# A nanobody against a bacterial CENP-V/GFA domain-containing protein

A phenylalanine, set between a serine and a proline in a loop, marks this site on a bacterial CENP-V/GFA domain-containing protein. The binder is a nanobody that meets the site with its framework as well as its three complementarity-determining regions (CDRs).

Target sequence: MAKKHTARCACGTVTFAFDTDPDFIAVCHCLDCKKASGGEAATWFGIPEDDFTLTGGRTSAFSYVADSGQTLDRNFCPQCGARLYTSNLQSFPGLVFVQLGSLDDPSFITPKLEMYVKRRLPWVTPLDMPQFEAMPD

Starting nanobody: EVQLVESGGGVVQPGRSLRLSCAASGFTLSDNVYHWVRQAPGKGLEWIGNIFGGGLTLYNPSLKSLVTISRDDSTNTLYLQMNSLRAEDTAIYYCARADEWGLGWDYWGKGTLVTVSS

A model of the two together, with the target as the first chain:
Amino acid sequence: MAKKHTARCACGTVTFAFDTDPDFIAVCHCLDCKKASGGEAATWFGIPEDDFTLTGGRTSAFSYVADSGQTLDRNFCPQCGARLYTSNLQSFPGLVFVQLGSLDDPSFITPKLEMYVKRRLPWVTPLDMPQFEAMPD
Amino acid sequence: EVQLVESGGGVVQPGRSLRLSCAASGFTLSDNVYHWVRQAPGKGLEWIGNIFGGGLTLYNPSLKSLVTISRDDSTNTLYLQMNSLRAEDTAIYYCARADEWGLGWDYWGKGTLVTVSS
Repeated sequence: MAKKHTARCACGTVTFAFDTDPDFIAVCHCLDCKKASGGEAATWFGIPEDDFTLTGGRTSAFSYVADSGQTLDRNFCPQCGARLYTSNLQSFPGLVFVQLGSLDDPSFITPKLEMYVKRRLPWVTPLDMPQFEAMPD
Repeated sequence: EVQLVESGGGVVQPGRSLRLSCAASGFTLSDNVYHWVRQAPGKGLEWIGNIFGGGLTLYNPSLKSLVTISRDDSTNTLYLQMNSLRAEDTAIYYCARADEWGLGWDYWGKGTLVTVSS
């Protein structure tokens, strides 16, 4: 079954696909998101869990409990280490959050908001969209 | 004392529309993020969407074409408009306030039951 959107890790071992055009698309500047992406921020978006289809390989997950008490699973390729998606988010039941960098063609993604903008690095220009100061660390 | 009270549920025929309300007391809705969530009988919770203090709305993509979230600041009331209702939309519908972390819920109501039945 051919899906509209495809994604993979850097080495190609893990692949997944989905048909949904996402709505919840955010750039997050929190420290955890910087560490998760390895960049100055992370761009991620939510898709329905039942549309998420793992098409090749298997992920490993780093599971932890956030300061809010929320448990989540950060999924990555065990071969190359690429961070791919976050699952088991209790506050957004029924969604999986995909990291932008996993997409084969990310050009259809336009963020709708920036979060935790108090941690934006000084050399980064704000995007022209709603800005949200922070979530507590 | 703070409360979120959902209303507007009931029995409705497939294909019809329904508007649910969530009256807030002790909160100002424009000061936080508010969510609509539902739970069908025997199923887990499903996130419908949210509205930020500034009015930005975000939706579960599978529901985006069927639902609209809005807010009336003068009555401090949150709304969920649902269109083209289907039997699978039968559920208890809840409104909830985001917690101080922005990723969980610290207050939510008892819910309002919507039954879509011919």

Numbering is sequential along each chain and follows no antibody scheme. The phenylalanine is the target's Phe92, and at the start it lies against the binder's His35 and Trp47. All structures and binding outcomes here come from computed models of the complex, not from measurement. Each design is compared with the reference, the best design up to that point.

## 1. Tryptophan 101 to glutamate

With tryptophan 101 changed to glutamate in CDR3, computed binding goes up sharply. The tryptophan rests against the target's Asp67 and Ser68. Glutamate still touches Asp67, but also hydrogen-bonds to the backbone of both residues and to the Ser68 side chain. These bonds apparently outweigh the nearby negative charge of Asp67. This design becomes the reference.

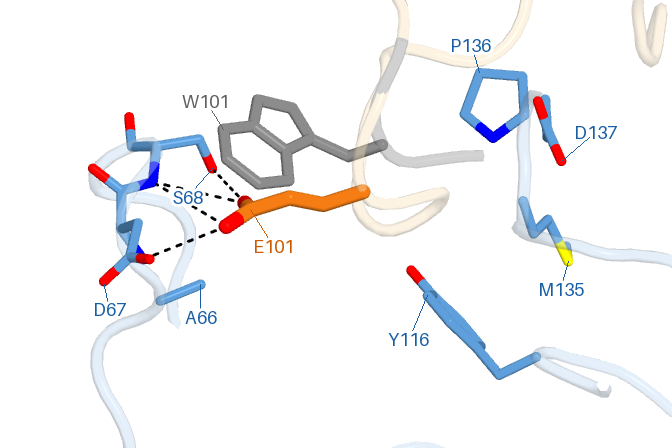
Tryptophan 101 (gray) to glutamate (orange), with target residues including Asp67 and Ser68 in blue. Here and below, any dashes link polar atoms that lie close in one sampled model; the discussion ignores those that don't recur across predictions.

## 2. Tyrosine 59 to histidine

Computed binding goes down when tyrosine 59 in CDR2 becomes histidine. Either residue hydrogen-bonds through its backbone to the target's Asp23, and the binder's Gly104 gains a bond to target Ser91. The contacts do not explain the loss.

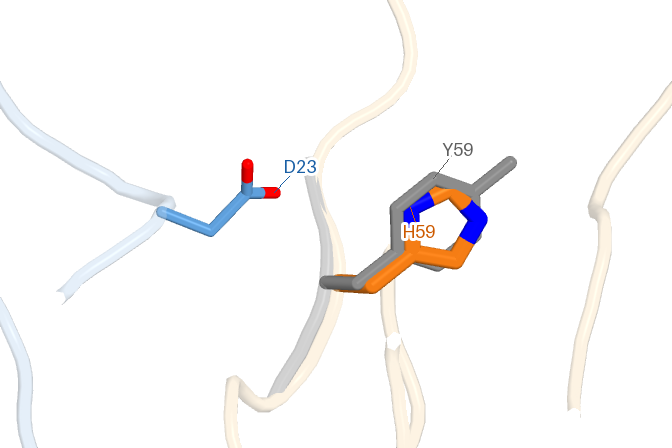
Tyrosine 59 to histidine, beside target Asp23.

## 3. Glutamate 100 to tyrosine

On changing glutamate 100 to tyrosine in CDR3, computed binding goes down. Both side chains only graze the target's Met135. The binder's Gly104 gains a hydrogen bond to target Ser91, but Glu101 loses its bonds to the target's Asp67 backbone and Ser68 side chain. The ring may unsettle its neighbor.

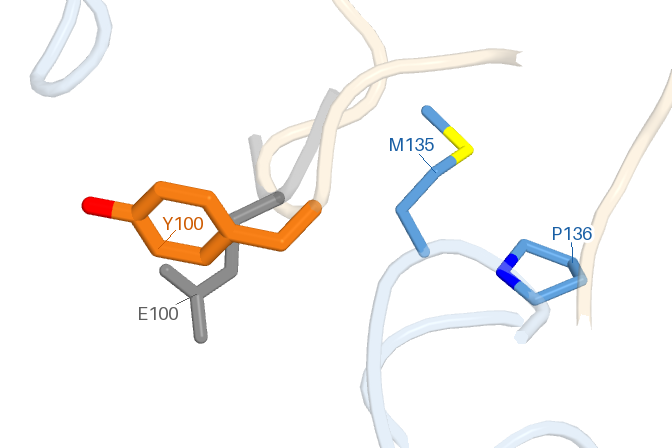
Glutamate 100 to tyrosine, with target Met135 and Pro136.

## 4. Leucine 56 to isoleucine

The replacement of leucine 56 by isoleucine in CDR2 sends computed binding far down. Leucine lies against Leu113 on a target strand, whereas the isoleucine design cannot be placed reliably on the target. Branching next to the backbone may fit poorly here.

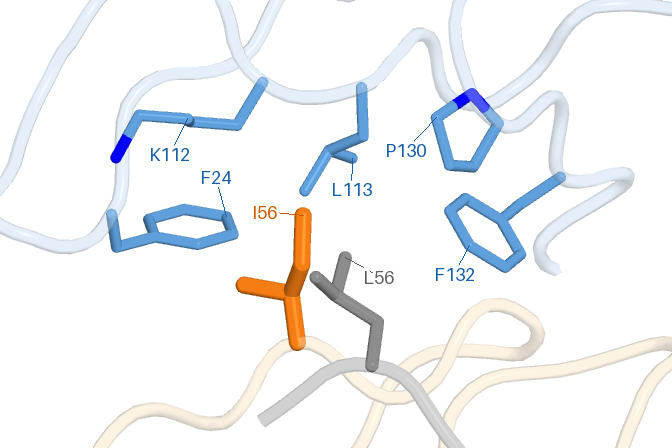
Leucine 56 to isoleucine, with target Leu113, Pro130 and Phe132.

## 5. Aspartate 99 to arginine

When aspartate 99 in CDR3 becomes arginine, computed binding goes down steeply. Aspartate only brushes the target's Ser68, Gln70 and Met135. The arginine design yields no dependable model of the complex, so whether size or reversed charge is responsible remains open.

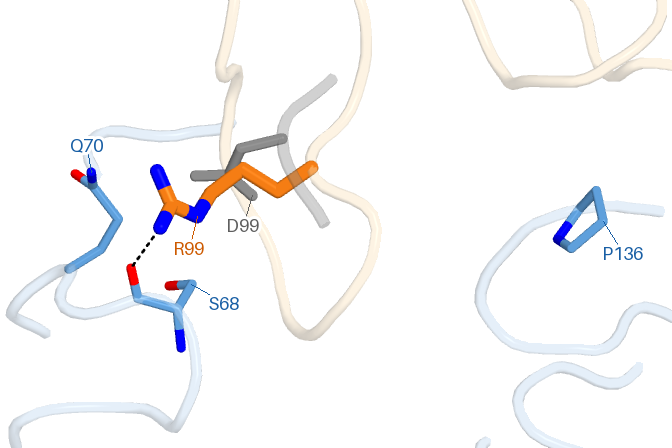
Aspartate 99 to arginine, with target Ser68, Gln70 and Pro136.

## 6. Glutamate 101 to methionine

Changing glutamate 101 to methionine brings computed binding down. The hydrogen bonds to the target's Asp67 and Ser68 give way to a bond from the methionine backbone to target Tyr116. Like tryptophan, methionine lacks a strong side-chain acceptor, which this target loop seems to prefer.

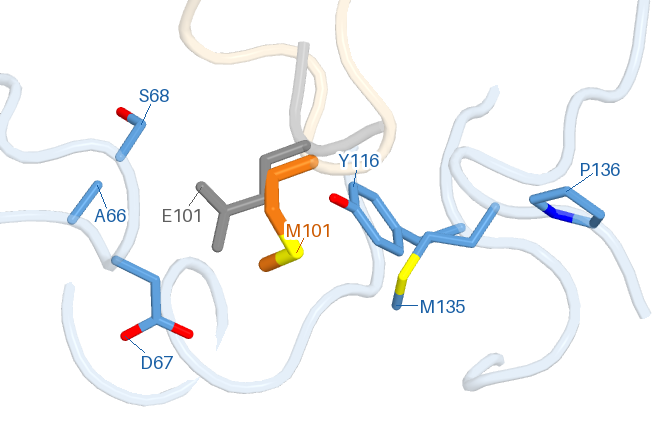
Glutamate 101 to methionine, with target Asp67, Ser68 and Tyr116.

## 7. Asparagine 50 to glutamate

With asparagine 50 changed to glutamate in CDR2, computed binding goes down by a wide margin. Both residues make only slight contact with the target's Phe24 and Phe92. One possible cost is a charge placed near two aromatic rings, where water may have limited access.

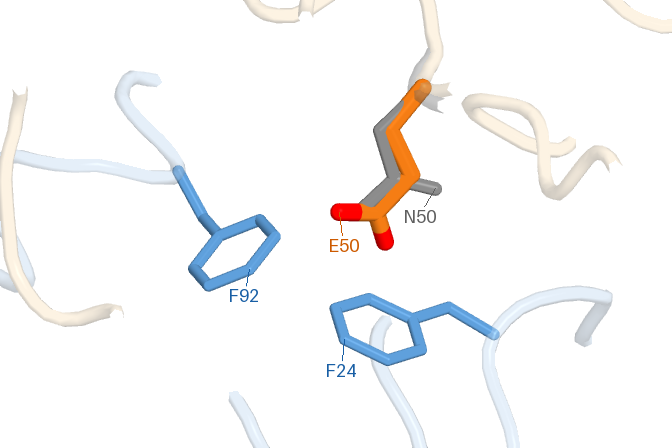
Asparagine 50 to glutamate, near target Phe24 and Phe92.

## 8. Alanine 98 to tryptophan

Alanine 98 to tryptophan, in CDR3, takes computed binding sharply down. Alanine has no consistent target partner. Tryptophan reaches the target's Phe92, and the backbones of binder Leu103 and Gly104 gain hydrogen bonds to target Gln70 and Ser91, respectively. However, Glu101 loses bonds to target Asp67 and Ser68, and Leu103 loses its backbone pairing with Ser91. The added bulk probably distorts CDR3.

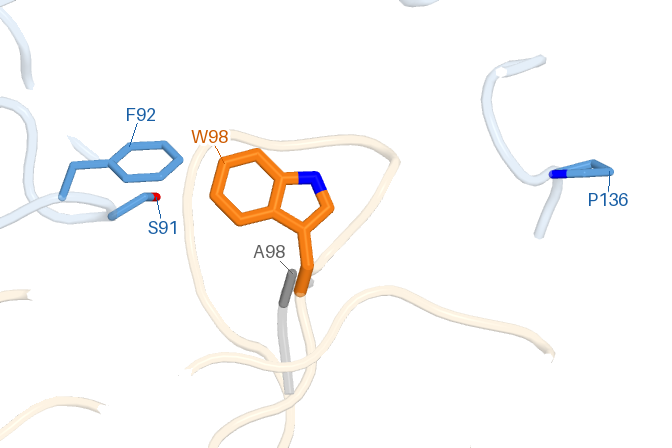
Alanine 98 to tryptophan, with target Ser91, Phe92 and Pro136.

## 9. Glutamate 100 to phenylalanine

Computed binding goes far down when glutamate 100 becomes phenylalanine. Contact with the target's Met135 stays marginal. As with tyrosine, binder Gly104 gains a hydrogen bond to target Ser91 while Glu101 loses bonds to target Asp67 and Ser68. Here the binder's Gly102 also loses its bond to Ser91, which may explain the larger fall.

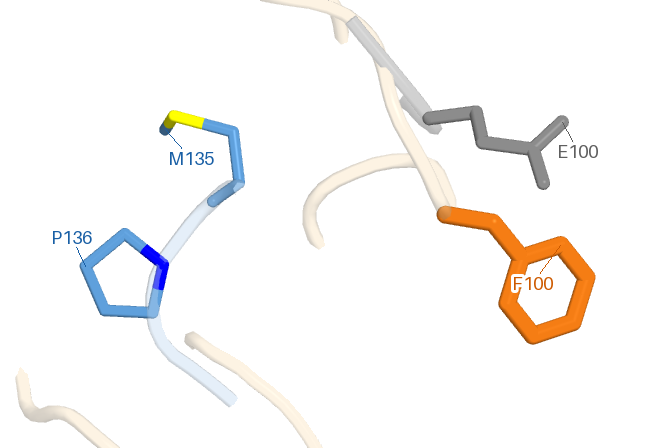
Glutamate 100 to phenylalanine, with target Met135 and Pro136.

## 10. Tryptophan 105 to leucine

When tryptophan 105 in CDR3 becomes leucine, computed binding goes up. Tryptophan touches the target's Ser91 and Pro93, while leucine keeps only Ser91. Elsewhere, binder His35 gains a hydrogen bond to the Ser91 backbone, binder Val37 meets Pro93, and binder Phe52 meets target Phe24. The smaller side chain seems to let the surfaces settle together. This design, which retains Glu101, becomes the reference.

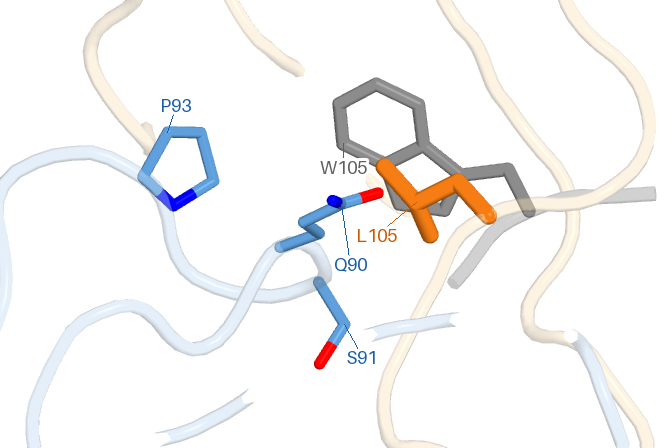
Tryptophan 105 to leucine, with target Gln90, Ser91 and Pro93.

## 11. Valine 33 to proline

The replacement of valine 33 by proline in CDR1 leaves computed binding about level. Contact shifts from the target's Pro136 to its Met135, and binder Glu101 loses its bond to the backbone of target Ser68. One nonpolar contact appears to stand in for the other. The reference keeps valine.

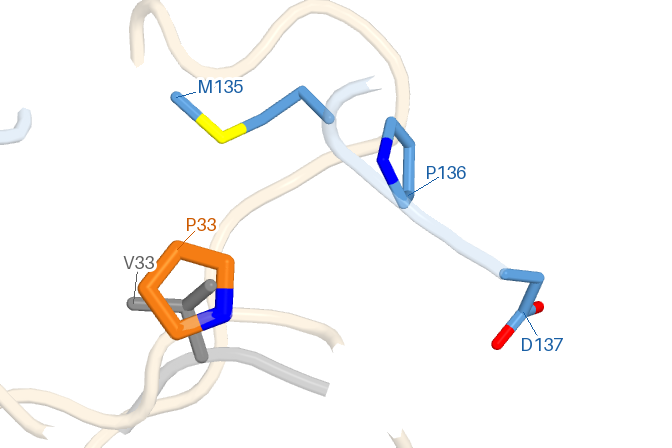
Valine 33 to proline, with target Met135, Pro136 and Asp137.

## 12. Leucine 56 to threonine

With leucine 56 changed to threonine, computed binding goes down steeply. Leucine now lies against the target's Leu113 and Pro130, whereas threonine merely skims its Phe132. The binder's Phe52 and Leu58 also lose contact with target Phe24 and Asp23, respectively. Threonine and isoleucine both branch next to the backbone, suggesting that leucine's shape matters here.

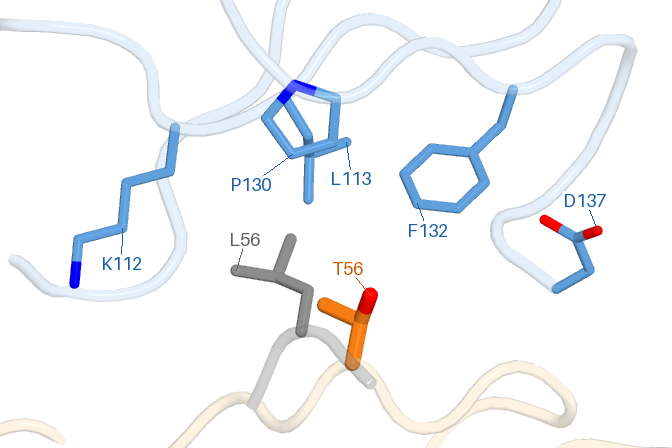
Leucine 56 to threonine, with target Leu113, Pro130 and Phe132.

## 13. Aspartate 31 to serine

Computed binding holds roughly steady when aspartate 31 in CDR1 becomes serine. A faint contact with the target's Asp137 gives way to one with its Met135. Binder Leu56 gains target Phe132, while binder Val33 and Phe52 lose target Pro136. The position seems peripheral, and the replacement is not carried forward.

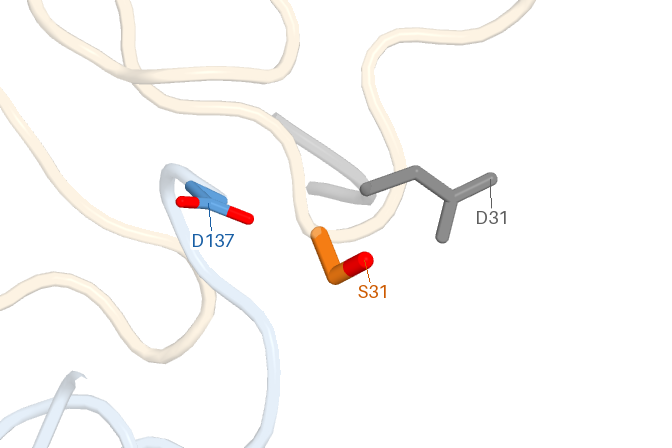
Aspartate 31 to serine, beside target Asp137.

## 14. Leucine 58 to arginine

Changing leucine 58 to arginine in CDR2 drives computed binding far down. Leucine nestles against the target's Asp23, Phe24 and Lys112. The arginine design has no trustworthy modelled placement, so repulsion from Lys112 is only a plausible explanation.

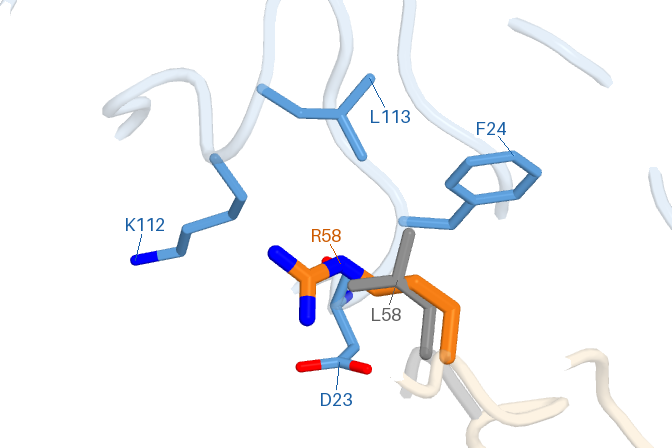
Leucine 58 to arginine, with target Asp23, Phe24 and Lys112.

## 15. Leucine 58 to isoleucine

When leucine 58 becomes isoleucine, computed binding goes down sharply. Isoleucine keeps the target's Asp23 and Phe24 but misses Lys112. The binder also loses the His35 bond to target Ser91, the Val37 contact with target Pro93 and the Trp47 contact with Phe24. Since both an isomer and a charged residue fare poorly, leucine's shape probably helps seat the wider interface.

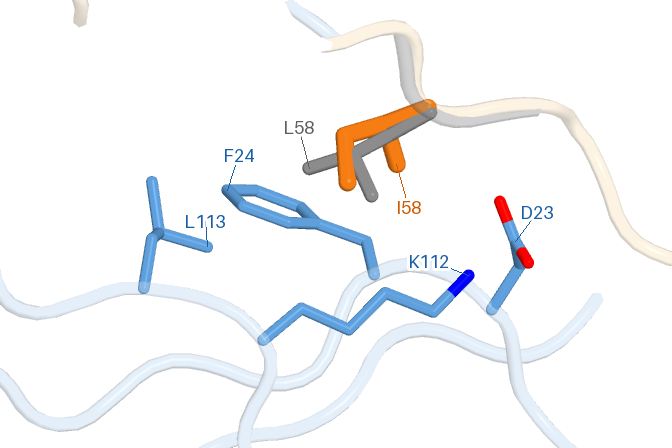
Leucine 58 to isoleucine, with target Asp23, Phe24 and Lys112.

## 16. Histidine 35 to leucine

Histidine 35 to leucine, in CDR1, brings computed binding down by a wide margin. Both side chains touch the target's Phe92, but leucine cannot make histidine's hydrogen bond to the backbone of target Ser91. That missing bond is a likely cause, though binder Pro61 also parts from target Pro48.

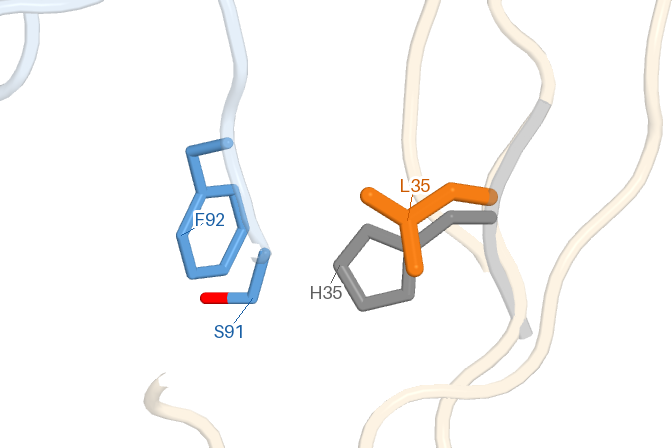
Histidine 35 to leucine, with target Ser91 and Phe92.

## 17. Glutamate 100 to serine

With glutamate 100 changed to serine, computed binding is essentially unchanged. Each residue only brushes the target's Tyr116 and Met135. The charge appears dispensable, which points to ring bulk as the trouble with tyrosine and phenylalanine. The reference keeps glutamate.

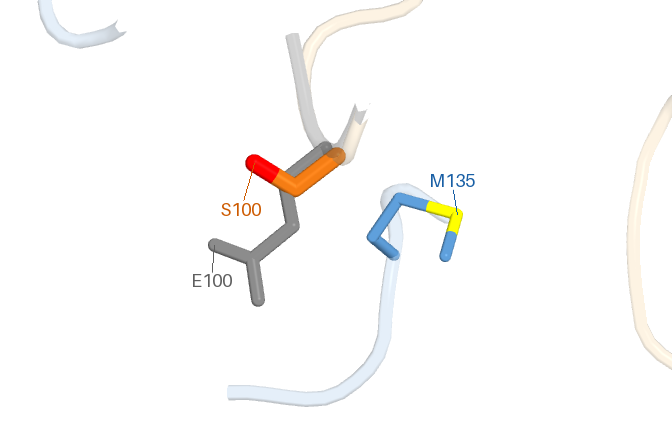
Glutamate 100 to serine, beside target Met135.

## 18. Glycine 104 to asparagine

Computed binding goes down on changing glycine 104 to asparagine in CDR3. Glycine lightly touches the target's Gln70, Gln90 and Ser91. Asparagine bonds to Ser91 through its backbone, but the binder loses the His35 bond to Ser91, the Val37 contact with target Pro93 and the Glu101 bond to target Asp67. A side chain here may crowd the interface.

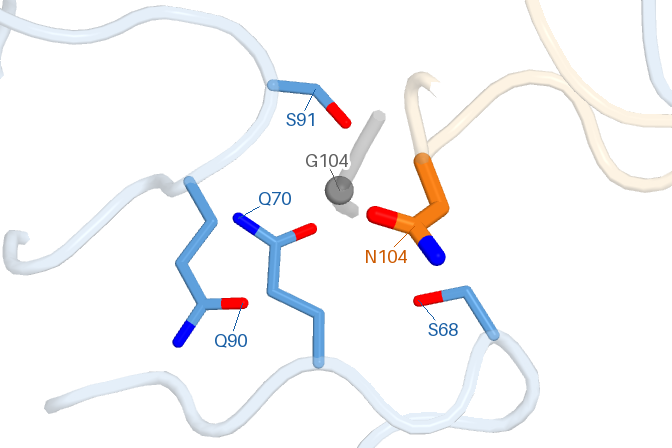
Glycine 104 to asparagine, with target Gln70, Gln90 and Ser91.

## What this target wants from a binder

The best design combines tryptophan 101 to glutamate with tryptophan 105 to leucine. Its computed binding is far above that of the start, and its interface is predicted with moderate confidence.

Final nanobody: EVQLVESGGGVVQPGRSLRLSCAASGFTLSDNVYHWVRQAPGKGLEWIGNIFGGGLTLYNPSLKSLVTISRDDSTNTLYLQMNSLRAEDTAIYYCARADEEGLGLDYWGKGTLVTVSS

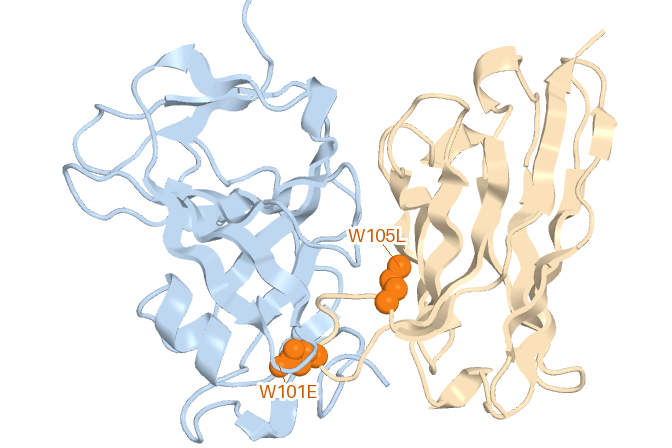
The final complex, with the target pale blue, the binder pale orange, and the binder's Glu101 and Leu105 side chains as orange spheres.

The predictions favor a close nonpolar fit supported by hydrogen bonds to the target's backbone. Around the target's Ser91, Phe92 and Pro93, they favor a hydrogen-bonding histidine at binder position 35 and leucine over tryptophan at 105. The binder's Val37, Leu45 and Trp47, none of them varied, supply the nonpolar surface against this loop.

In CDR2, the models prefer leucine at 56, against target Leu113 and Pro130, and at 58, against target Asp23, Phe24 and Lys112. Even isoleucine is a poor substitute at either. At 101 they prefer glutamate, which can accept hydrogen bonds from the target's Asp67 and Ser68.

Serine at 31 or 100 and proline at 33 are predicted to be tolerated. The predictions disfavor aromatic bulk at 98 or 100, glutamate at 50, arginine at 58 or 99, histidine at 59 and asparagine at 104. In these models, a new contact is of little use when it costs the hydrogen bonds around it.